# Side-chain changes in a nanobody against a Paenibacillus dendritiformis DUF4176 protein

Target, a DUF4176 domain-containing protein: MEKLLPIGSVVRLRNGEKRIMIYGRYQKKVNSELVFDYIACLYPEGNMNPNQAFLFDHDLIEEIYFRGFQDIEELSYNQMLQDYRERVDDSN

Starting nanobody: QVQLVESGGALVQPGGSLRLSCAASGFTSDDVIMRWYRQAPGKEREWVAGMYVLNGFTSYEDSVKGRFTISRDDARNTVYLQMNSLKPEDTAVYYCNVKLARQYWGQGTQVTVSS

Predicted structure:
Amino acid sequence: MEKLLPIGSVVRLRNGEKRIMIYGRYQKKVNSELVFDYIACLYPEGNMNPNQAFLFDHDLIEEIYFRGFQDIEELSYNQMLQDYRERVDDSN
Amino acid sequence: QVQLVESGGALVQPGGSLRLSCAASGFTSDDVIMRWYRQAPGKEREWVAGMYVLNGFTSYEDSVKGRFTISRDDARNTVYLQMNSLKPEDTAVYYCNVKLARQYWGQGTQVTVSS
């Protein structure tokens, strides 16, 4: 199971033309059991309309234009998130 | 519990066609993602195609666009992968996958494209 991109990453999805910026990870869809790898907003517009956010998994990413900032704090959080994601997949 | 059973894998010549099936059971919501992955020997498992069941949106990995089609039989909760214009590089074990809070995998079906 591959680690998730850092927040601030700019990507484009398969069948999509616009670039989007990841601002959240491991995002549960409201009123659903579905948990998405990412939530994103339009680039460069930003989160101007929160009701039009993009929810998607890593496998829909066709191109990565920019990997977001990663320092010790991000790397530690990303590892904790990866450990949790792997435990959820393993527990069944 | 969630169960996925793939079938339809075979040996086929380059340029041929094949249809894979995935019979799914153990969930009642249409707010799920159903996917096909494949794994060639010595390579990592890769995503091939997906469908968001609730709205029917489909997507494909670039190397299979126009050749592969994912579809669903609503009455039987069965997902298909129609594979046309098969190439030797399509040789792999093909896995059915269902995504909810976590993901679930079938056991796989072997597709071999060789002359």
């Amino acid at each position: 199971m591959e680690k998730l991109l850092p927040i601030g990453s700019v990507v484009r999805l398969r069948n999509g033309e616009k670039r989007i910026m990841i601002y959240g990870r491991y995002q549960k869809k409201v009123n659903s059991e579905l948990v998405f790898d990412y939530i994103a907003c339009l680039y460069p517009e930003g989160n101007m309309n929160p009701n039009q956010a993009f929810l998607f998994d890593h496998d829909l990413i066709e191109e990565i234009y920019f990997r977001g900032f990663q320092d010790i704090e991000e790397l530690s959080y990303n590892q904790m998130l990866q450990d949790y994601r792997e435990r959820v997949d393993d527990s069944n | 519990q969630v169960q996925l059973v793939e079938s339809g894998g075979a040996l086929v010549q380059p340029g041929g066609s094949l249809r894979l099936s995935c019979a799914a059971s153990g969930f009642t919501s249409d707010d799920v993602i159903m996917r096909w992955y494949r794994q060639a020997p010595g390579k990592e498992r890769e995503w091939v195609a997906g469908m968001y069941v609730l709205n029917g949106f489909t997507s494909y990995e670039d190397s299979v666009k126009g050749r592969f089609t994912i579809s669903r039989d609503d009455a039987r909760n069965t997902v298909y992968l129609q594979m046309n214009s098969l190439k030797p590089e399509d040789t792999a074990v093909y896995y059915c996958n269902v995504k909810l809070a976590r993901q679930y995998w079938g056991q796989g079906t072997q597709v071999t494209v060789s002359s």

Each chain is numbered sequentially, without an antibody numbering scheme. All structures and effects here come from computational prediction rather than measurement.

The site includes a target loop carrying Lys29 and Ser32 through Phe36, an acidic patch around Asp57 and Asp59, and a helix bearing Val88 and Asp89. The nanobody's CDR1 and CDR2 meet the loop, its framework reaches Arg14 and Asp59, and its CDR3 runs from the loop to the helix.

Each design is built on, and compared with, the best sequence so far, called the template. Changes are always in the nanobody.

## Y52H and L100V

Tyr52 in CDR2 hydrogen-bonds to target Lys29 and rests against target Leu34. Leu100 in CDR3 pairs backbone to backbone with target Val35. Once both changes are introduced, the nanobody becomes a far weaker predicted binder. No reliable pose emerges, and either smaller side chain could be responsible.

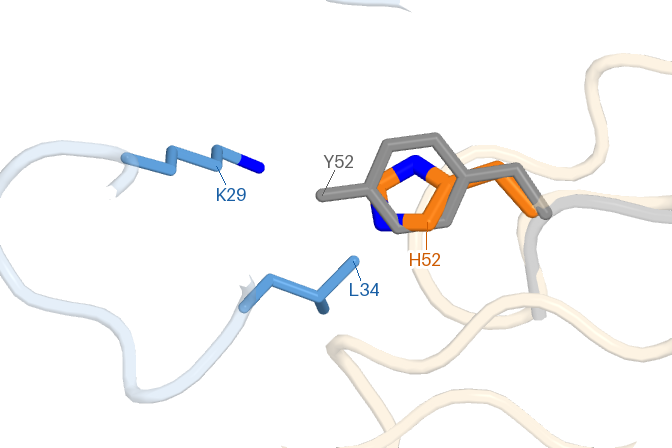
Y52H beside target Lys29 and Leu34, with the old side chain gray, the new one orange and target residues blue. Each close-up shows one of several predicted models, with close polar atoms joined by dashes; the text goes by what most predictions agree on, which may be fewer bonds.

## R102K

Arg102 in CDR3 lies against target Val88, Asp89 and Asn92 and hydrogen-bonds to the Asp89 backbone. Predicted engagement with R102K is comparable to the template's. Lysine loses that bond but still leans on Val88 and Asp89, so another long, positive side chain seems adequate here. The template keeps arginine.

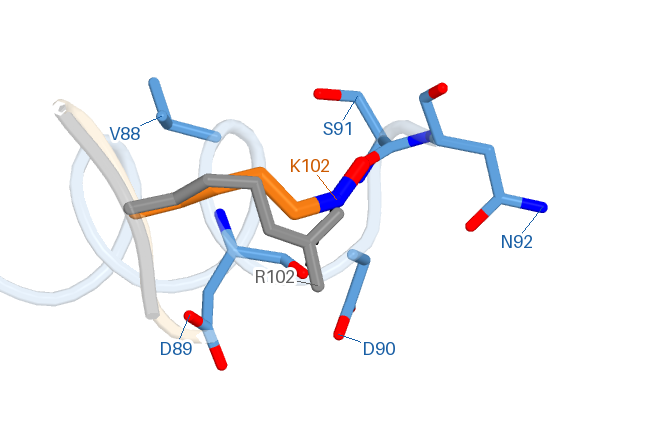
R102K with target Val88 through Asn92.

## L100I and Q103R

Leu100 bonds through its backbone to target Val35, while Gln103 in CDR3 contacts and hydrogen-bonds to target Asp89. The nanobody bearing both changes is predicted to engage far less tightly. Arginine could in principle pair with the aspartate, but the complex is too uncertain to interpret.

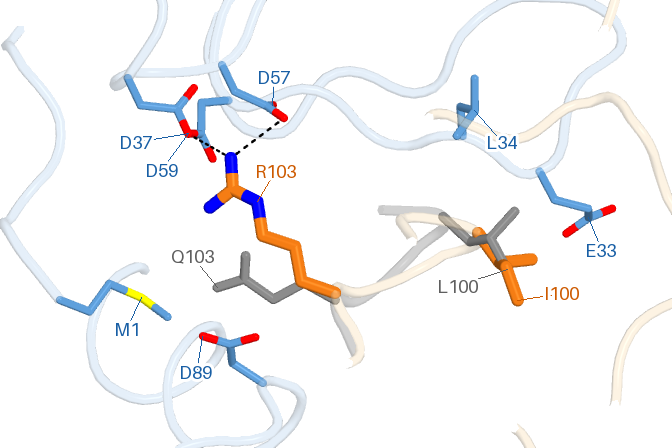
Q103R and L100I with target residues including Glu33, Leu34 and Asp89.

## V32M and K99H

Val32 in CDR1 only grazes target Leu34. Lys99 in CDR3 forms a salt bridge with target Asp57 and a hydrogen bond to the target's Val35 backbone. With both replaced, predicted binding is far weaker, with no dependable pose. Histidine is shorter than lysine and mostly uncharged, a plausible handicap, though methionine may also contribute.

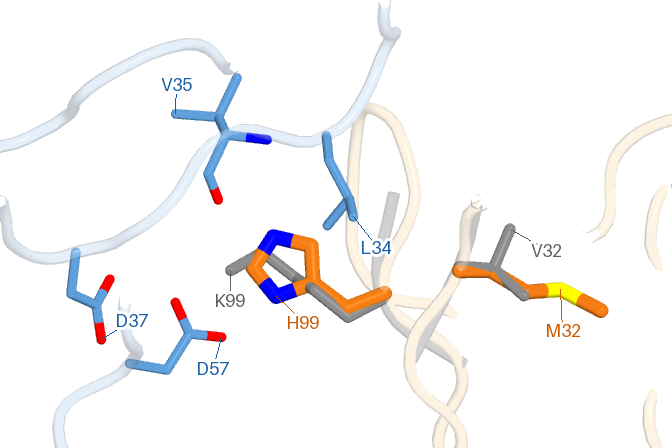
K99H and V32M overlaid on the template's pose, near target Leu34, Val35, Asp37 and Asp57.

## L100I

Leu100, the backbone partner of target Val35, now changes alone. Predicted engagement falls far below the template's, and the nanobody has no clear placement. Isoleucine branches closer to the backbone and might disturb this CDR3's shape, but no contacts confirm that.

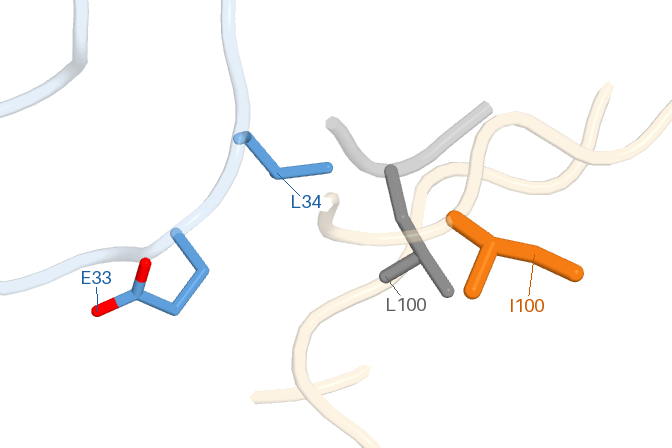
L100I beside target Glu33 and Leu34.

## Q103L

Gln103 hydrogen-bonds to target Asp89. The nanobody bearing Q103L is expected to bind far less tightly, and its position becomes uncertain. Leucine's side chain cannot donate a hydrogen bond, so it probably makes a poor neighbor for the carboxylate.

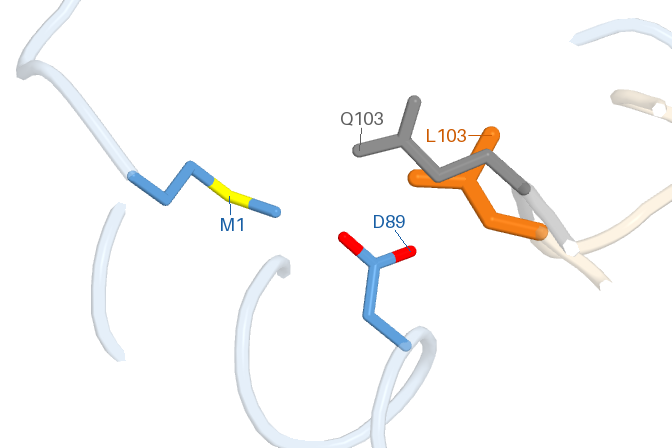
Q103L with target Met1 and Asp89.

## L100I and A101Y

Leu100 and its CDR3 neighbor Ala101 pair with the backbone of target Val35 and Glu33, respectively. Once both changes are introduced, the nanobody becomes a tighter predicted binder, and this design is the new template.

The backbone pairing survives. Ile100 now also rests on target Glu33, Tyr101 reaches target Val88, and nanobody Lys99 gains a salt bridge to target Asp37. Since L100I alone does badly, tyrosine makes the difference in this background, probably by linking the target's loop and helix. Whether isoleucine helps alongside it is untested.

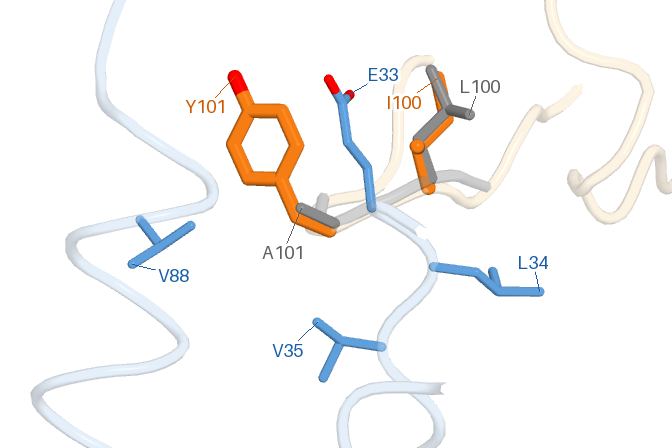
A101Y and L100I with target Glu33, Leu34, Val35 and Val88.

## R35F and R102N

Arg35 in CDR1 forms salt bridges with target Asp57 and Asp59. Arg102 now contacts target Val88 and Asp89 and hydrogen-bonds to the Asp89 and Ser91 backbone. Predicted engagement with these changes is greatly reduced, leaving no trustworthy pose. Each removes a positive charge from an acidic surface, so either could be costly.

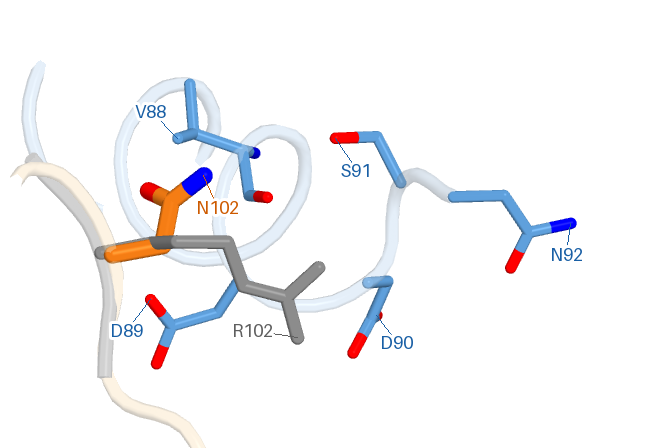
R102N overlaid on the template's pose, with target Val88 through Asn92.

## R35H and R102K

Again Arg35 faces the target's acidic patch and Arg102 its helix. The nanobody bearing this pair is predicted to bind far less tightly, without a settled placement. Lysine at 102 is tolerated in the starting sequence, so suspicion falls on losing Arg35's charge and reach, although that change is not isolated.

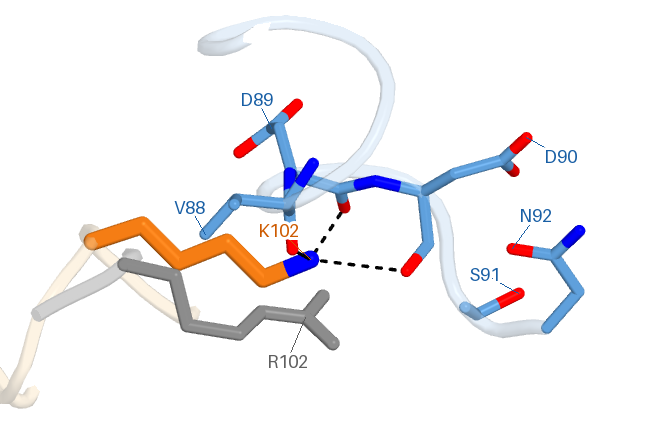
R102K with target Val88, Asp89 and their neighbors.

## R102S and Q103H

Arg102 and Gln103 both contact and hydrogen-bond to target Asp89. Once they are replaced, the nanobody becomes a weaker predicted binder. Ser102 still touches target Val88 and Asp89, and both new residues hydrogen-bond to target Asn92. These gains apparently do not make up for the original side-chain bonds to the helix.

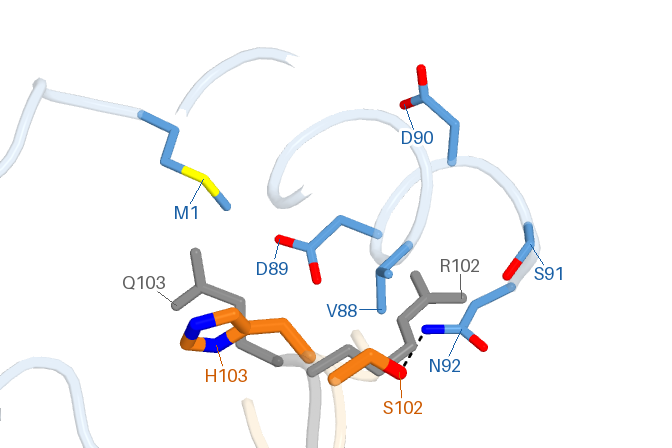
R102S and Q103H with target Met1 and Val88 through Asn92.

## S59L

Ser59 in CDR2 just brushes target Asn15 and Leu60. Predicted engagement with S59L is reduced. Leucine settles against Asn15, but nanobody Arg35 loses its salt bridge to target Asp59, and nanobody Tyr52 leaves target Phe36. Extra bulk at the edge may shift more valuable contacts.

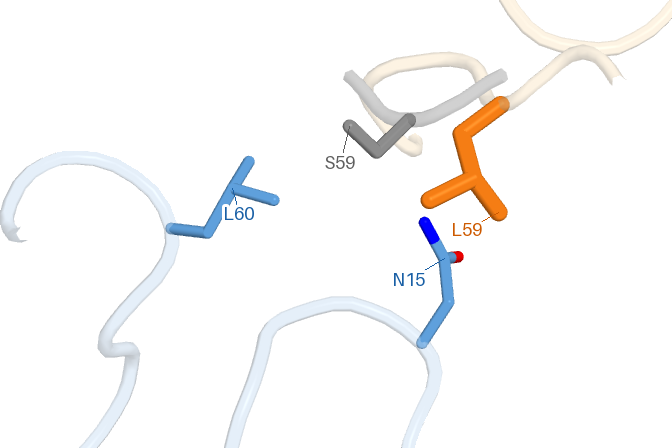
S59L beside target Asn15 and Leu60.

## L54E and R102L

Leu54 in CDR2 makes only glancing contact with target Lys29, while Arg102 bonds to the target backbone at Asp89 and Ser91. The nanobody bearing both changes is expected to engage far less tightly. Glu54 forms a salt bridge with Lys29, but nanobody Tyr52 loses its bond to that lysine. Leu102 cannot reproduce arginine's hydrogen bonds, and nanobody Tyr101 leaves target Val88. The new salt bridge seems to be outweighed by these losses.

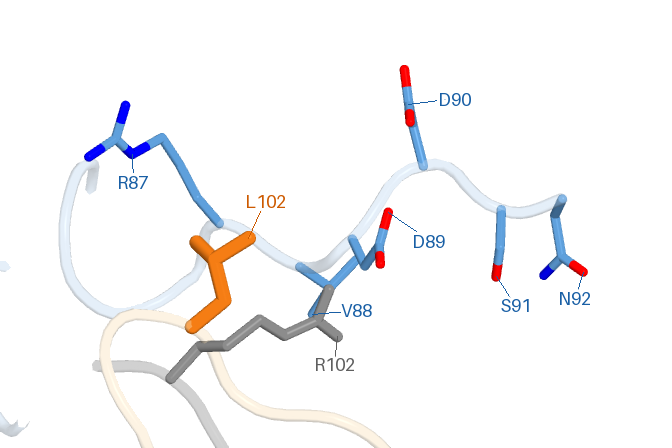
R102L with target Arg87 through Asn92.

## Y101S and Q103R

Tyr101 pairs with the target's Glu33 backbone and rests on Val88, while Gln103 hydrogen-bonds to target Asp89. Once both changes are introduced, predicted binding is far weaker. Arg103 does form a salt bridge with Asp89, but Ser101 scarcely reaches its partners, and nanobody Ile100 loses its backbone bond to target Val35. CDR3 appears to come loose from the loop.

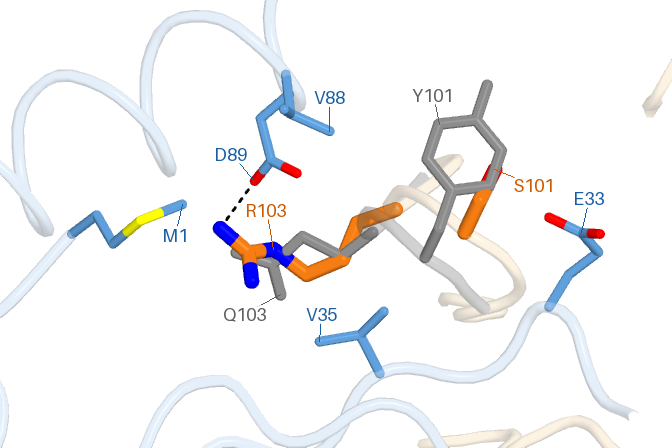
Q103R and Y101S with target residues including Glu33, Val35, Val88 and Asp89.

## Y101S

Tyr101, which spans target Glu33 and Val88, now changes alone. Predicted engagement drops far below the template's, with no convincing pose. With Ile100 present, alanine and serine both fare badly here, suggesting that a large side chain is needed to reach Val88.

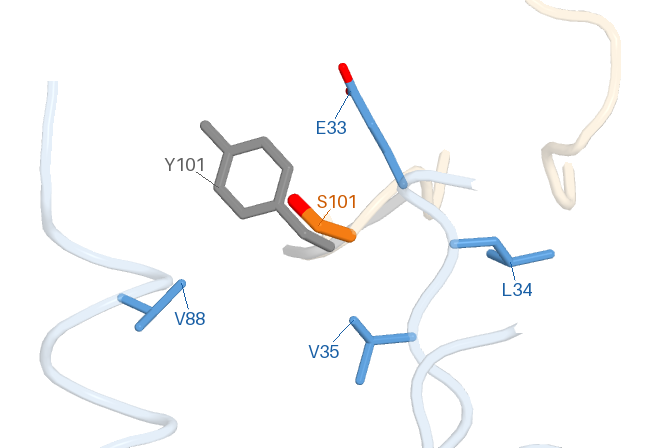
Y101S overlaid on the template's pose, near target Glu33, Leu34, Val35 and Val88.

## S59D and R102K

Ser59 sits lightly by target Asn15 and Leu60, and Arg102 holds the target helix. The nanobody bearing these changes is predicted to bind less tightly. Lys102 keeps bonding to the target backbone, but the new aspartate finds no lasting partner. Nanobody Asp31 loses its salt bridge to target Lys29, and nanobody Arg35 its bridge to target Asp59. The latter also disappears with S59L, hinting that replacing serine is the problem.

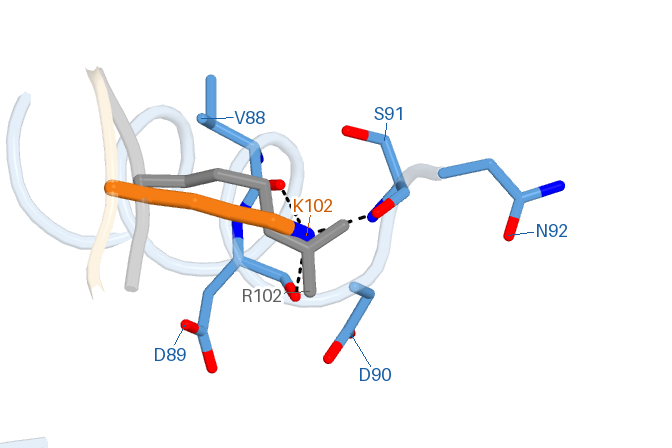
R102K beside target Val88, Asp89, Asp90, Ser91 and Asn92.

## V32W and R102L

Val32 skims target Leu34, and Arg102 bonds to the target backbone at Asp89 and Ser91. Once both are replaced, the nanobody becomes a far weaker predicted binder. Tryptophan adds bulk with little contact, and Leu102 retains only target Val88. Nanobody Tyr52 again loses target Lys29 and Leu34. R102L is common to both designs showing this loss, but is never tested alone.

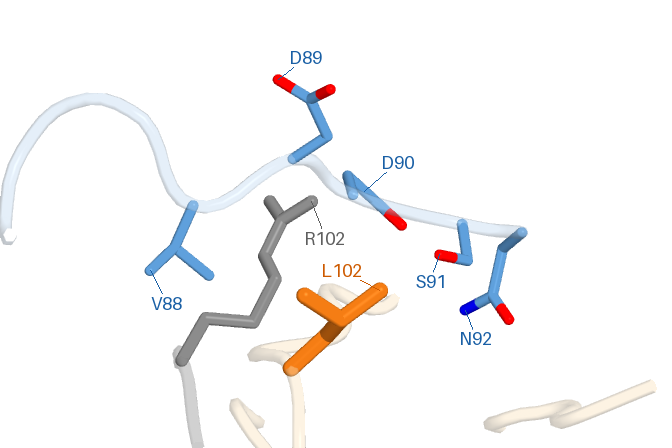
R102L with target Val88 through Asn92.

## I33L

Ile33 in CDR1 lies against target Leu34 and Phe36. Predicted engagement with I33L is improved, and the change is kept. Leucine stays on Phe36 and trades Leu34 for target Asp57. Moving the branch point outward may fit this space better while preserving hydrophobic contact.

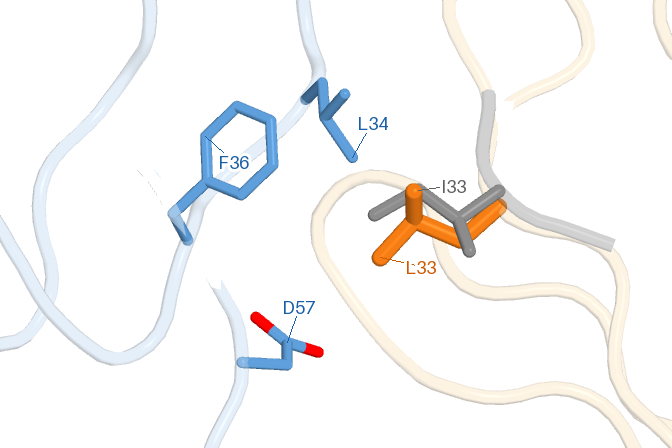
I33L with target Leu34, Phe36 and Asp57.

## What this target wants from a binder

The best design carries I33L, L100I and A101Y. It is predicted to bind far better than the starting nanobody, with moderate confidence in the modelled interface.

Final nanobody: QVQLVESGGALVQPGGSLRLSCAASGFTSDDVLMRWYRQAPGKEREWVAGMYVLNGFTSYEDSVKGRFTISRDDARNTVYLQMNSLKPEDTAVYYCNVKIYRQYWGQGTQVTVSS

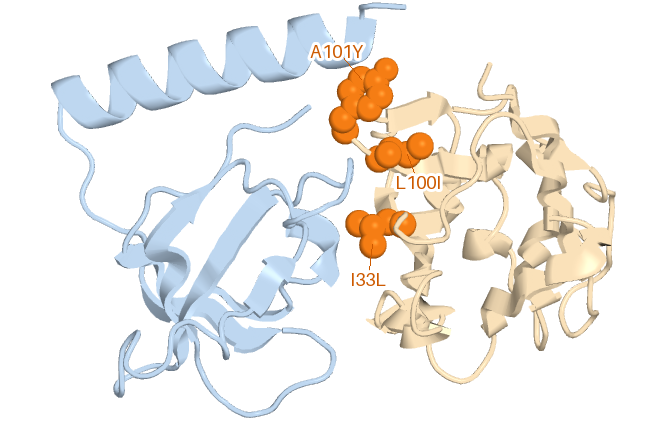
The final complex, with the target pale blue, the nanobody pale orange and the changed side chains as orange spheres.

The predictions favor a CDR3 whose backbone at 100 and 101 pairs with the target loop, with a large side chain, here tyrosine, at 101 reaching target Val88. At the target helix they favor arginine, or possibly lysine, at 102 and hydrogen-bonding glutamine at 103.

They also favor keeping nanobody Arg35 and Lys99 against the target's aspartates, and Asp31 and Tyr52 against target Lys29, though none of these is changed in isolation. Leucine is preferred over isoleucine at 33, against target Phe36, and small serine suits 59.

The predictions argue against shrinking Tyr101, using Ile100 without it, or placing leucine at 103. Designs with larger residues at 32 or leucine at 102 also do poorly, though always alongside another change. A new salt bridge is no guarantee of better predicted binding when established contacts give way.